# Shaping an antibody interface against a Pseudomonas NTF2 fold protein

The starting design is an antibody Fv that sits across a helix and a neighbouring loop and strand of its target, an NTF2 fold immunity protein domain-containing protein from Pseudomonas. All structures and binding changes here are computed, and none is confirmed by measurement.

Target: MTDKEVSLRALKNVNEFMAEMNSWEAEFFKVRKESLAGGGDDPAIKASFGGRLEKILNKFALKDKSNFGRLIDLGCVNPPTYDPQSDVIEVISVSGDEVVFQIQQTVGVEVTSRIVMVCKAGEWKIKKKESLGYDDKWKRSPL

Starting design: VH: QITLKESGPTLVKPTQTLTLTCTFSGFSLATDDVDVSWIRQPPGKALEWLALIYSSDSTVNNPSLKSRLTVTKDTSKNQVVLTMTNMDPVDTATYYCARIDDIIGLAYWGQGTLVTVSS VL: DIQMTQSPSSLSTSVGDRVTITCRASQGISFALAWYQQKPGKAPKLLIYEANKLQSGVASRFSGSGSGTDFTFTISSLQPEDVATYFCQQRLDTPYTFGQGTKLEIK

Modelled complex:
Amino acid sequence: MTDKEVSLRALKNVNEFMAEMNSWEAEFFKVRKESLAGGGDDPAIKASFGGRLEKILNKFALKDKSNFGRLIDLGCVNPPTYDPQSDVIEVISVSGDEVVFQIQQTVGVEVTSRIVMVCKAGEWKIKKKESLGYDDKWKRSPL
Amino acid sequence: QITLKESGPTLVKPTQTLTLTCTFSGFSLATDDVDVSWIRQPPGKALEWLALIYSSDSTVNNPSLKSRLTVTKDTSKNQVVLTMTNMDPVDTATYYCARIDDIIGLAYWGQGTLVTVSS
Amino acid sequence: DIQMTQSPSSLSTSVGDRVTITCRASQGISFALAWYQQKPGKAPKLLIYEANKLQSGVASRFSGSGSGTDFTFTISSLQPEDVATYFCQQRLDTPYTFGQGTKLEIK
């Protein structure tokens, strides 16, 4: 038995998370670029996008210092960290109430990452993310 | 009883923009946690998945068409709208909307609407 | 993109026969596979989800099996009303691609 049944709820949740993060990050990047052209970093913009990020993280992830770490150093990149239209997802393992997805970026820096999903009380949430470093070692990453 | 119905033009000219509307009854886009997909089928050919809109309004487009597709929701009318730019004769197909049930998949389909692209 | 290779492309057989259709994914998709039936001029109808689970209201002569990359759809005893085209769809990763279909006819 090489596979256990993958919950479609877990698949839905990780894909929806990636889509929401993509939308948030792309918009933040655009607004921040425009703000810099207009003379600086607007605290209201950071507060607004920080609040939006916190809502996404609360919806999809277990509360954890690393999972929520982007709220401390609120930043954005282009291309976005997640892109469900171009990223490749694989199921690495399925074990009881835990699923590990591997996500391979195919545009930009092309980071390989793994997201561990767990089921608690019937809800599938992100437990942790790890990214493959330049030294080929997996390192805990913020979401 | 859940129903979906596609509506819009049946004939468009090359380079025009296609707009199709999917109208739902038997459930509410405003209150139900429901995702919607668009799918097309050229005559005699395989089904092609086009796009998805989540209950959160986030969207994912087929990367082969991504810059041409826009999917939006109008929850006050219980509708999802597909817009596809720069139509070409190869886009001639029957277009379907479908509701996604998260453990079942595409359980509810509209009847489909044939869109012909010709001059 | 995950490619779905479906075979055979067409099949002609008799009422009462066992029908087998296969679908192969270009990468492992676990159990994230659905089977649809489409009659001429109609929208597809979902028959099987999660590779082997029967949709509500679908006759018990339809079944699915497999996981990973290789999947099988079976009609245990073909009925006249089963004349249709059958499609698989992977549901692991977008774009949620379909197989090219198997047209089933009765002799």
């Amino acid at each position: 038995m090489t596979d256990k049944e993958v919950s479609l709820r877990a698949l839905k949740n990780v894909n929806e998370f990636m889509a929401e993060m993509n939308s948030w990050e792309a918009e933040f990047f655009k607004v921040r670029k425009e703000s810099l052209a207009g003379g600086g970093d607007d605290p209201a913009i950071k507060a607004s996008f920080g609040g939006r990020l916190e809502k996404i993280l609360n919806k999809f992830a277990l509360k954890d210092k690393s999972n929520f770490g982007r709220l401390i150093d609120l930043g954005c990149v282009n291309p976005p960290t997640y892109d469900p239209q171009s990223d490749v997802i694989e199921v690495i393992s399925v074990s009881g109430d835990e699923v590990v997805f591997q996500i391979q970026q195919t545009v930009g820096v092309e980071v390989t990452s793994r997201i561990v999903m767990v089921c608690k009380a019937g809800e599938w949430k992100i437990k942790k993310k790890e990214s493959l470093g330049y030294d080929d070692k997996w390192k805990r990453s913020p979401l | 009883q859940i129903t979906l119905k596609e509506s819009g033009p049946t004939l468009v000219k090359p380079t025009q923009t296609l707009t199709l509307t999917c109208t739902f009854s038997g459930f509410s886009l405003a209150t139900d946690d429901v995702d919607v997909s668009w799918i097309r089928q050229p005559p005699g050919k395989a089904l092609e998945w086009l796009a998805l809109i989540y209950s959160s309004d986030s969207t994912v487009n087929n990367p082969s068409l991504k810059s041409r597709l826009t999917v939006t929701k109008d929850t006050s009318k219980n509708q999802v709208v597909l817009t596809m730019t720069n139509m070409d004769p190869v886009d001639t197909a029957t277009y379907y909307c479908a509701r996604i049930d998260d453990i079942i998949g595409l359980a509810y389909w509209g009847q489909g609407t044939l869109v012909t692209v010709s001059s | 993109d995950i490619q779905m290779t479906q075979s055979p492309s067409s099949l002609s057989t008799s009422v009462g026969d066992r029908v087998t259709i296969t679908c192969r994914a270009s990468q492992g998709i676990s159990f994230a596979l659905a089977w649809y039936q489409q009659k001429p001029g109609k929208a597809p109808k979902l028959l099987i989800y999660e590779a082997n689970k029967l949709q509500s209201g679908v006759a018990s002569r339809f079944s699915g099996s497999g996981s990973g990359t290789d999947f099988t759809f079976t009609i245990s005893s073909l009925q006249p009303e089963d004349v249709a085209t059958y499609f698989c769809q992977q549901r692991l990763d977008t774009p949620y691609t379909f197989g090219q279909g198997t047209k089933l006819e009765i002799k």

Binder residues are labelled HC (heavy chain) or LC (light chain), and unlabelled residues belong to the target. Numbering is sequential along each chain.

Along the helix, HC D35 forms a salt bridge with K12, HC D102 with R9, and LC K53 with E5. The second heavy-chain loop, CDR-H2, covers E16, A19 and E20 and reaches P84 and Q85. CDR-L3 hydrogen-bonds to the backbone of P84 and I89.

## 1. HC Y54F

If HC Y54F is tested, it should come out behind the starting design. The tyrosine, in CDR-H2, rests against E16 and A19, and phenylalanine keeps its ring but drops the hydroxyl. That hydroxyl may help in this background, but the mutant cannot be placed reliably enough to show how.

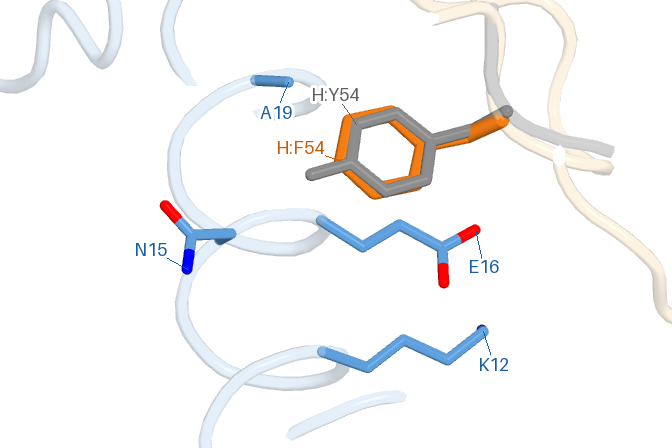
HC Y54F near K12, N15, E16 and A19, with the old side chain gray, the new one orange and target residues blue. In every panel, a dashed line is a polar contact in that particular model; only those that persist from model to model count as bonds in the text.

## 2. HC D102F

Against the starting design, the HC D102F mutant loses on predicted affinity. In CDR-H3, the aspartate pairs with R9 and lies against K12. The new pose is uncertain, but phenylalanine cannot form a salt bridge and probably suits this positive patch poorly.

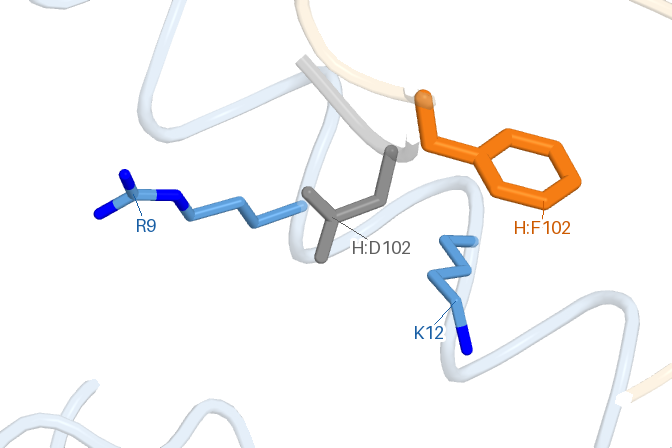
HC D102F beside target R9 and K12.

## 3. HC L106F

Assuming the binder acquires HC L106F, the complex is expected to be less stable. This CDR-H3 leucine has no consistent contact with the target, and the mutant has no dependable pose, so contacts do not explain the loss. A bulkier side chain might disturb the loop itself.

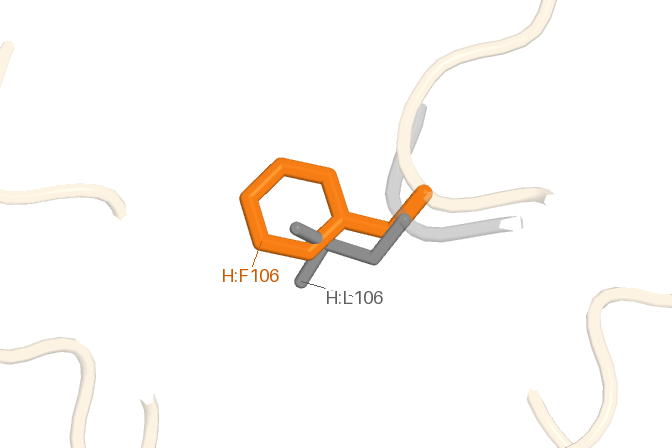
HC L106F, with no target residue close enough to draw.

## 4. LC F31L

For LC F31L, the computed call is worse. The CDR-L1 phenylalanine lies against E5. Where leucine would settle is unclear, though its smaller, branched side chain may cover the helix less well than a flat ring.

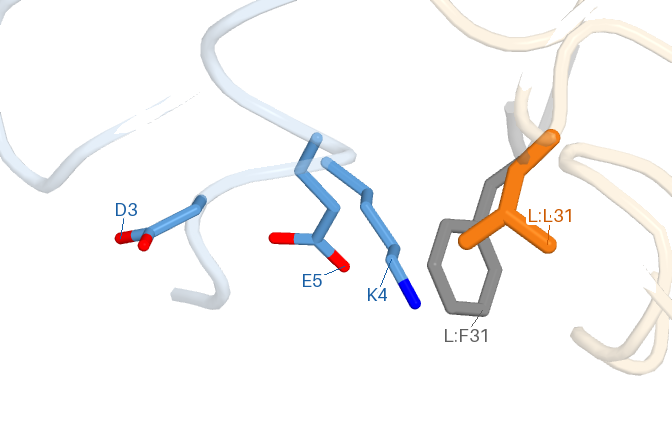
LC F31L beside target D3, K4 and E5.

## 5. HC D102T/I104V with LC S30F

The mutant combining HC D102T/I104V and LC S30F is classified by prediction as affinity-reducing. It removes the charge that pairs with R9 and shortens a CDR-H3 isoleucine that only grazes L8. In CDR-L1, it replaces a serine that touches V6 and hydrogen-bonds to the K4 backbone. Either polar loss could matter, but the changes come together and yield no trustworthy pose.

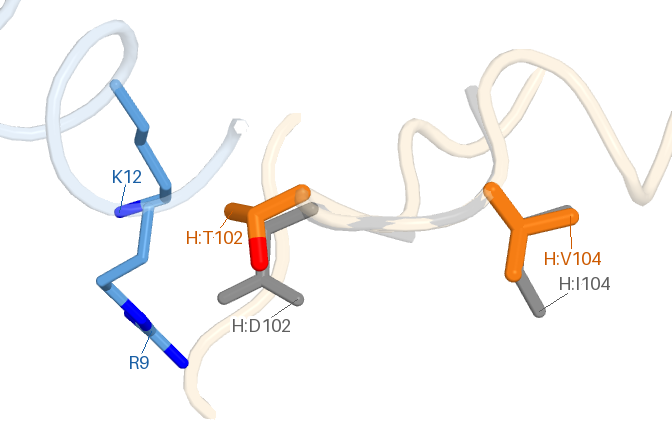
HC D102T/I104V laid onto the earlier design's pose, beside target R9 and K12.

## 6. HC Y54F/D102F

The predicted outcome of HC Y54F/D102F is a loss of binding. Each mutation is unfavorable alone, and pairing them brings no rescue. The new contacts are unresolved, but the binder lacks both the hydroxyl on the ring beside E16 and the charge facing R9.

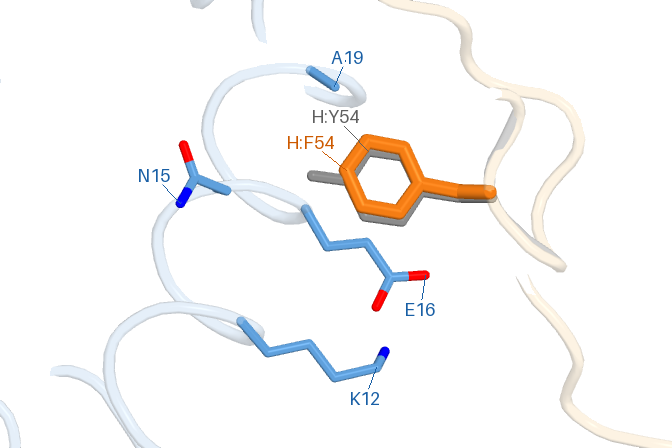
HC Y54F from the double mutant, near target K12, N15, E16 and A19.

## 7. LC K53P

If LC K53P is tested, it should fall behind the starting design, which remains the best design so far. The CDR-L2 lysine forms a salt bridge with E5. Proline removes that charge and also restricts the backbone, and without a reliable pose the two effects cannot be separated.

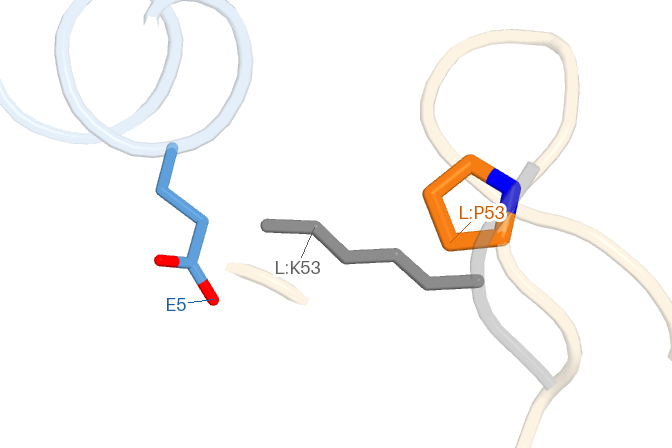
LC K53P beside target E5.

## 8. HC Y54F/V60I/A107D

Against the starting design, HC Y54F/V60I/A107D wins on predicted affinity. The ring at HC 54 keeps its contact with E16 and exchanges A19 for N15. Also in CDR-H2, the larger HC I60 retains valine's contact with P84 and reaches Q85. HC 107, in CDR-H3, makes no lasting target contact as either residue.

Since HC Y54F alone is unfavorable, its companions may outweigh it or change how it fits. All three mutations are carried forward.

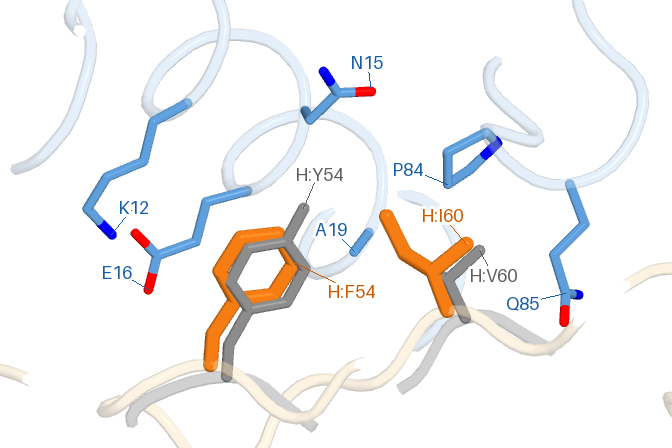
HC Y54F/V60I with target K12, N15, E16, A19, P84 and Q85.

## 9. HC F54L with LC L92I

Assuming the binder acquires HC F54L and LC L92I, the complex is expected to be far less stable than with the best design so far. HC F54 lies on N15 and E16, while LC L92, in CDR-L3, fits against L11 and V91. Losing the ring or moving the side-chain branch could spoil these fits, although the mutant's placement is too uncertain to tell.

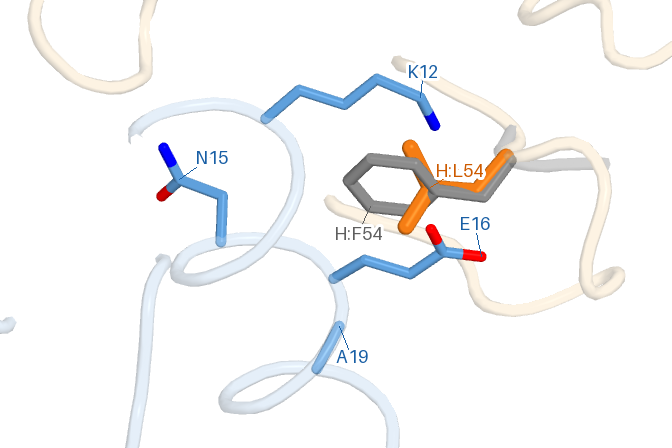
HC F54L laid onto the earlier design's pose, near target K12, N15, E16 and A19.

## 10. HC F54Y/D102E

For HC F54Y/D102E, the computed call is worse than the best design so far. The restored tyrosine returns from N15 to A19 while keeping E16. Glutamate preserves the aspartate's salt bridge with R9 and its packing against R9 and K12. The ring's shift or the longer, more flexible acid may be costly, but such similar contacts give no clear explanation.

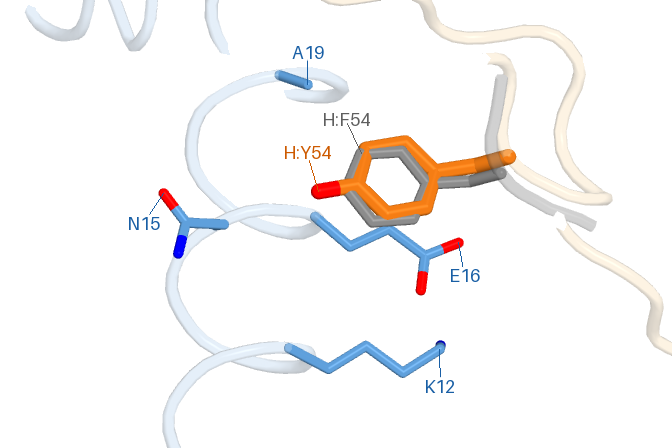
HC F54Y near target K12, N15, E16 and A19.

## 11. LC E50M

The LC E50M mutant is classified by prediction as affinity-enhancing. The CDR-L2 glutamate touches L8 but holds its negative charge close to E5. Neutral methionine keeps the L8 contact and also lies along K4 and E5. The salt bridge between LC K53 and E5 disappears, so relief of repulsion and broader packing apparently outweigh that pair. LC E50M is kept.

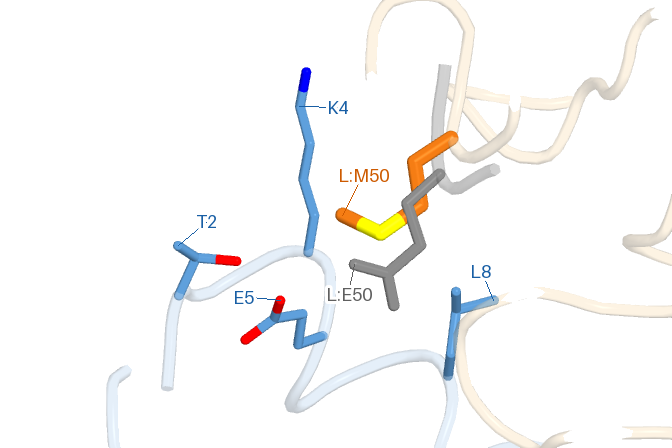
LC E50M with target T2, K4, E5 and L8.

## 12. LC D93N

The predicted outcome of LC D93N is a large gain in binding. In the best design so far, this CDR-L3 aspartate no longer makes its original hydrogen bond and only brushes P84, D87, V88 and I89. Asparagine settles against V88 and I89 and hydrogen-bonds to the I89 backbone.

The amide is similar in size but uncharged and able to donate a hydrogen bond, which probably suits exposed backbone near the acidic D87. LC D93N is carried forward.

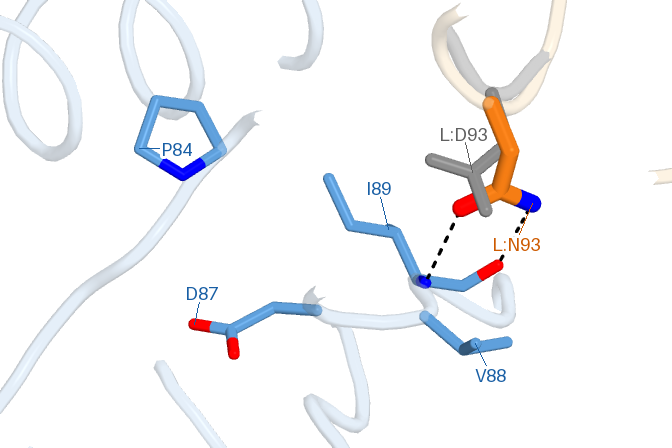
LC D93N with target P84, D87, V88 and I89.

## 13. HC I60T/I103V

If HC I60T/I103V is tested, it should come out far behind the best design so far. Locally, little seems lost: threonine keeps P84 and adds Q85, and the CDR-H3 valine still meets E5 and R9. HC P63 even gains a contact with Q85. However, HC D102 loses its salt bridge with R9. That indirect loss, along with reduced hydrophobic bulk, may explain the drop, though neither mutation is tested alone.

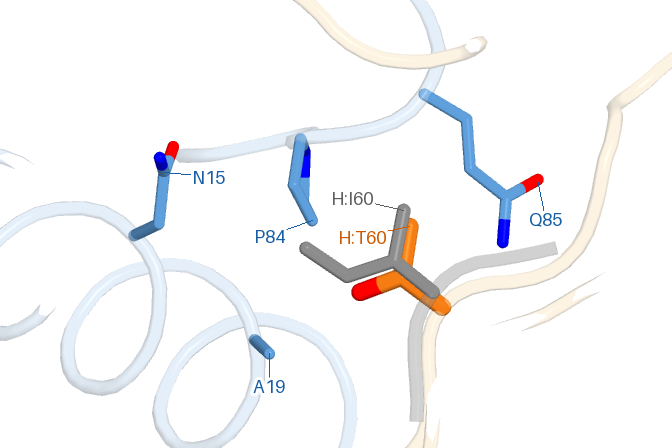
HC I60T with target N15, A19, P84 and Q85.

## 14. HC S56Y

Against the best design so far, HC S56Y loses heavily on predicted affinity. This small CDR-H2 serine hydrogen-bonds to E16. The mutant has no convincing pose, but tyrosine carries its hydroxyl much farther out, so it plausibly breaks the bond and crowds the helix.

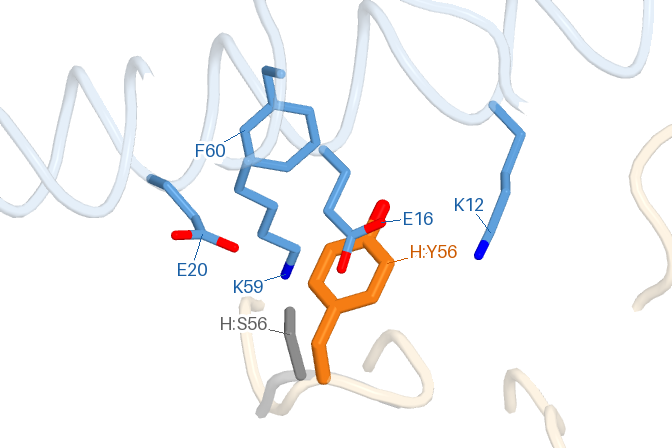
HC S56Y laid onto the earlier design's pose, near target K12, E16, E20, K59 and F60.

## 15. HC S58A with LC N52D

Assuming the binder acquires HC S58A and LC N52D, the complex is expected to be more stable. In CDR-H2, a serine that only skims A19 and E20 becomes an alanine resting on A19, a small nonpolar match. In CDR-L2, an asparagine that hardly reaches K4 becomes an aspartate forming a salt bridge with it. Either or both may supply the gain, and both are kept.

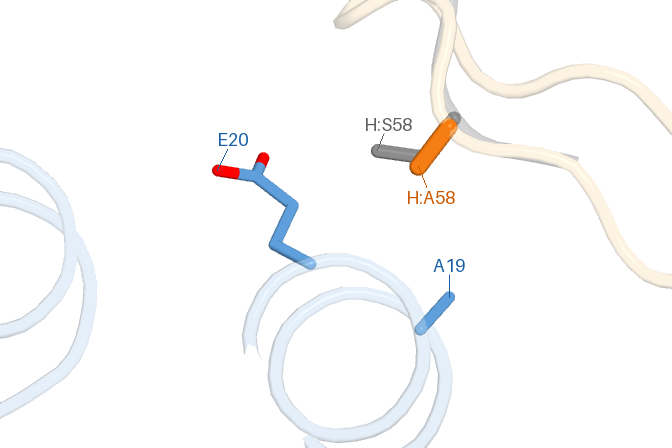
HC S58A beside target A19 and E20.

## The resulting design and what the target wants

The overall best design carries HC Y54F/S58A/V60I/A107D and LC E50M/N52D/D93N. It is predicted to bind far better than the start, and its interface is modelled with confidence.

Final design: VH: QITLKESGPTLVKPTQTLTLTCTFSGFSLATDDVDVSWIRQPPGKALEWLALIFSSDATINNPSLKSRLTVTKDTSKNQVVLTMTNMDPVDTATYYCARIDDIIGLDYWGQGTLVTVSS VL: DIQMTQSPSSLSTSVGDRVTITCRASQGISFALAWYQQKPGKAPKLLIYMADKLQSGVASRFSGSGSGTDFTFTISSLQPEDVATYFCQQRLNTPYTFGQGTKLEIK

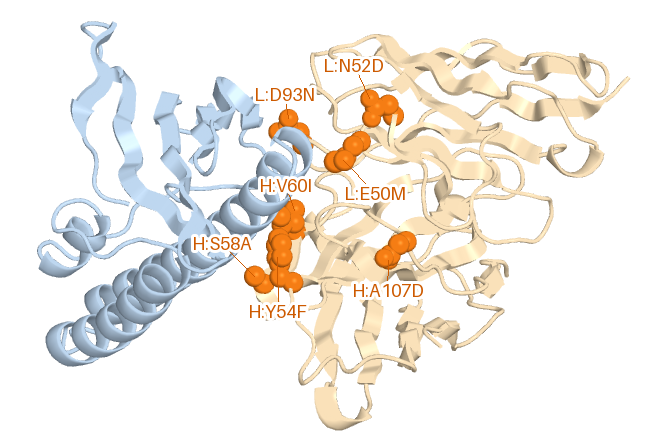
The whole final complex, with the target pale blue, the binder pale orange and side chains that differ from the start as orange spheres.

The predictions favor neutral side chains at two sites near target acids: methionine at LC 50, against K4, E5 and L8, and asparagine at LC 93, bonded to the I89 backbone. These are the clearest lessons, because each gain comes from a single mutation. Positive target residues are met by aspartates, with HC D102 at R9 and, on evidence from a double mutant, LC D52 at K4.

Along the helix, the predictions also favor an aromatic ring at LC 31 and a small hydrogen-bonding serine at HC 56, facing E16 and E20. HC F54, HC A58, HC I60 and HC I103 supply nonpolar packing, although their individual benefits are not established. HC N61 and LC T94 hold the target loop through hydrogen bonds at Q85 and P84, and neither is varied here.

The predictions argue against removing the charge at HC 102, adding bulk at HC 56 or HC 106, and placing proline at LC 53. They also strongly disfavor HC F54L with LC L92I, and HC I60T/I103V, so even modest changes to the shape of packing residues call for caution.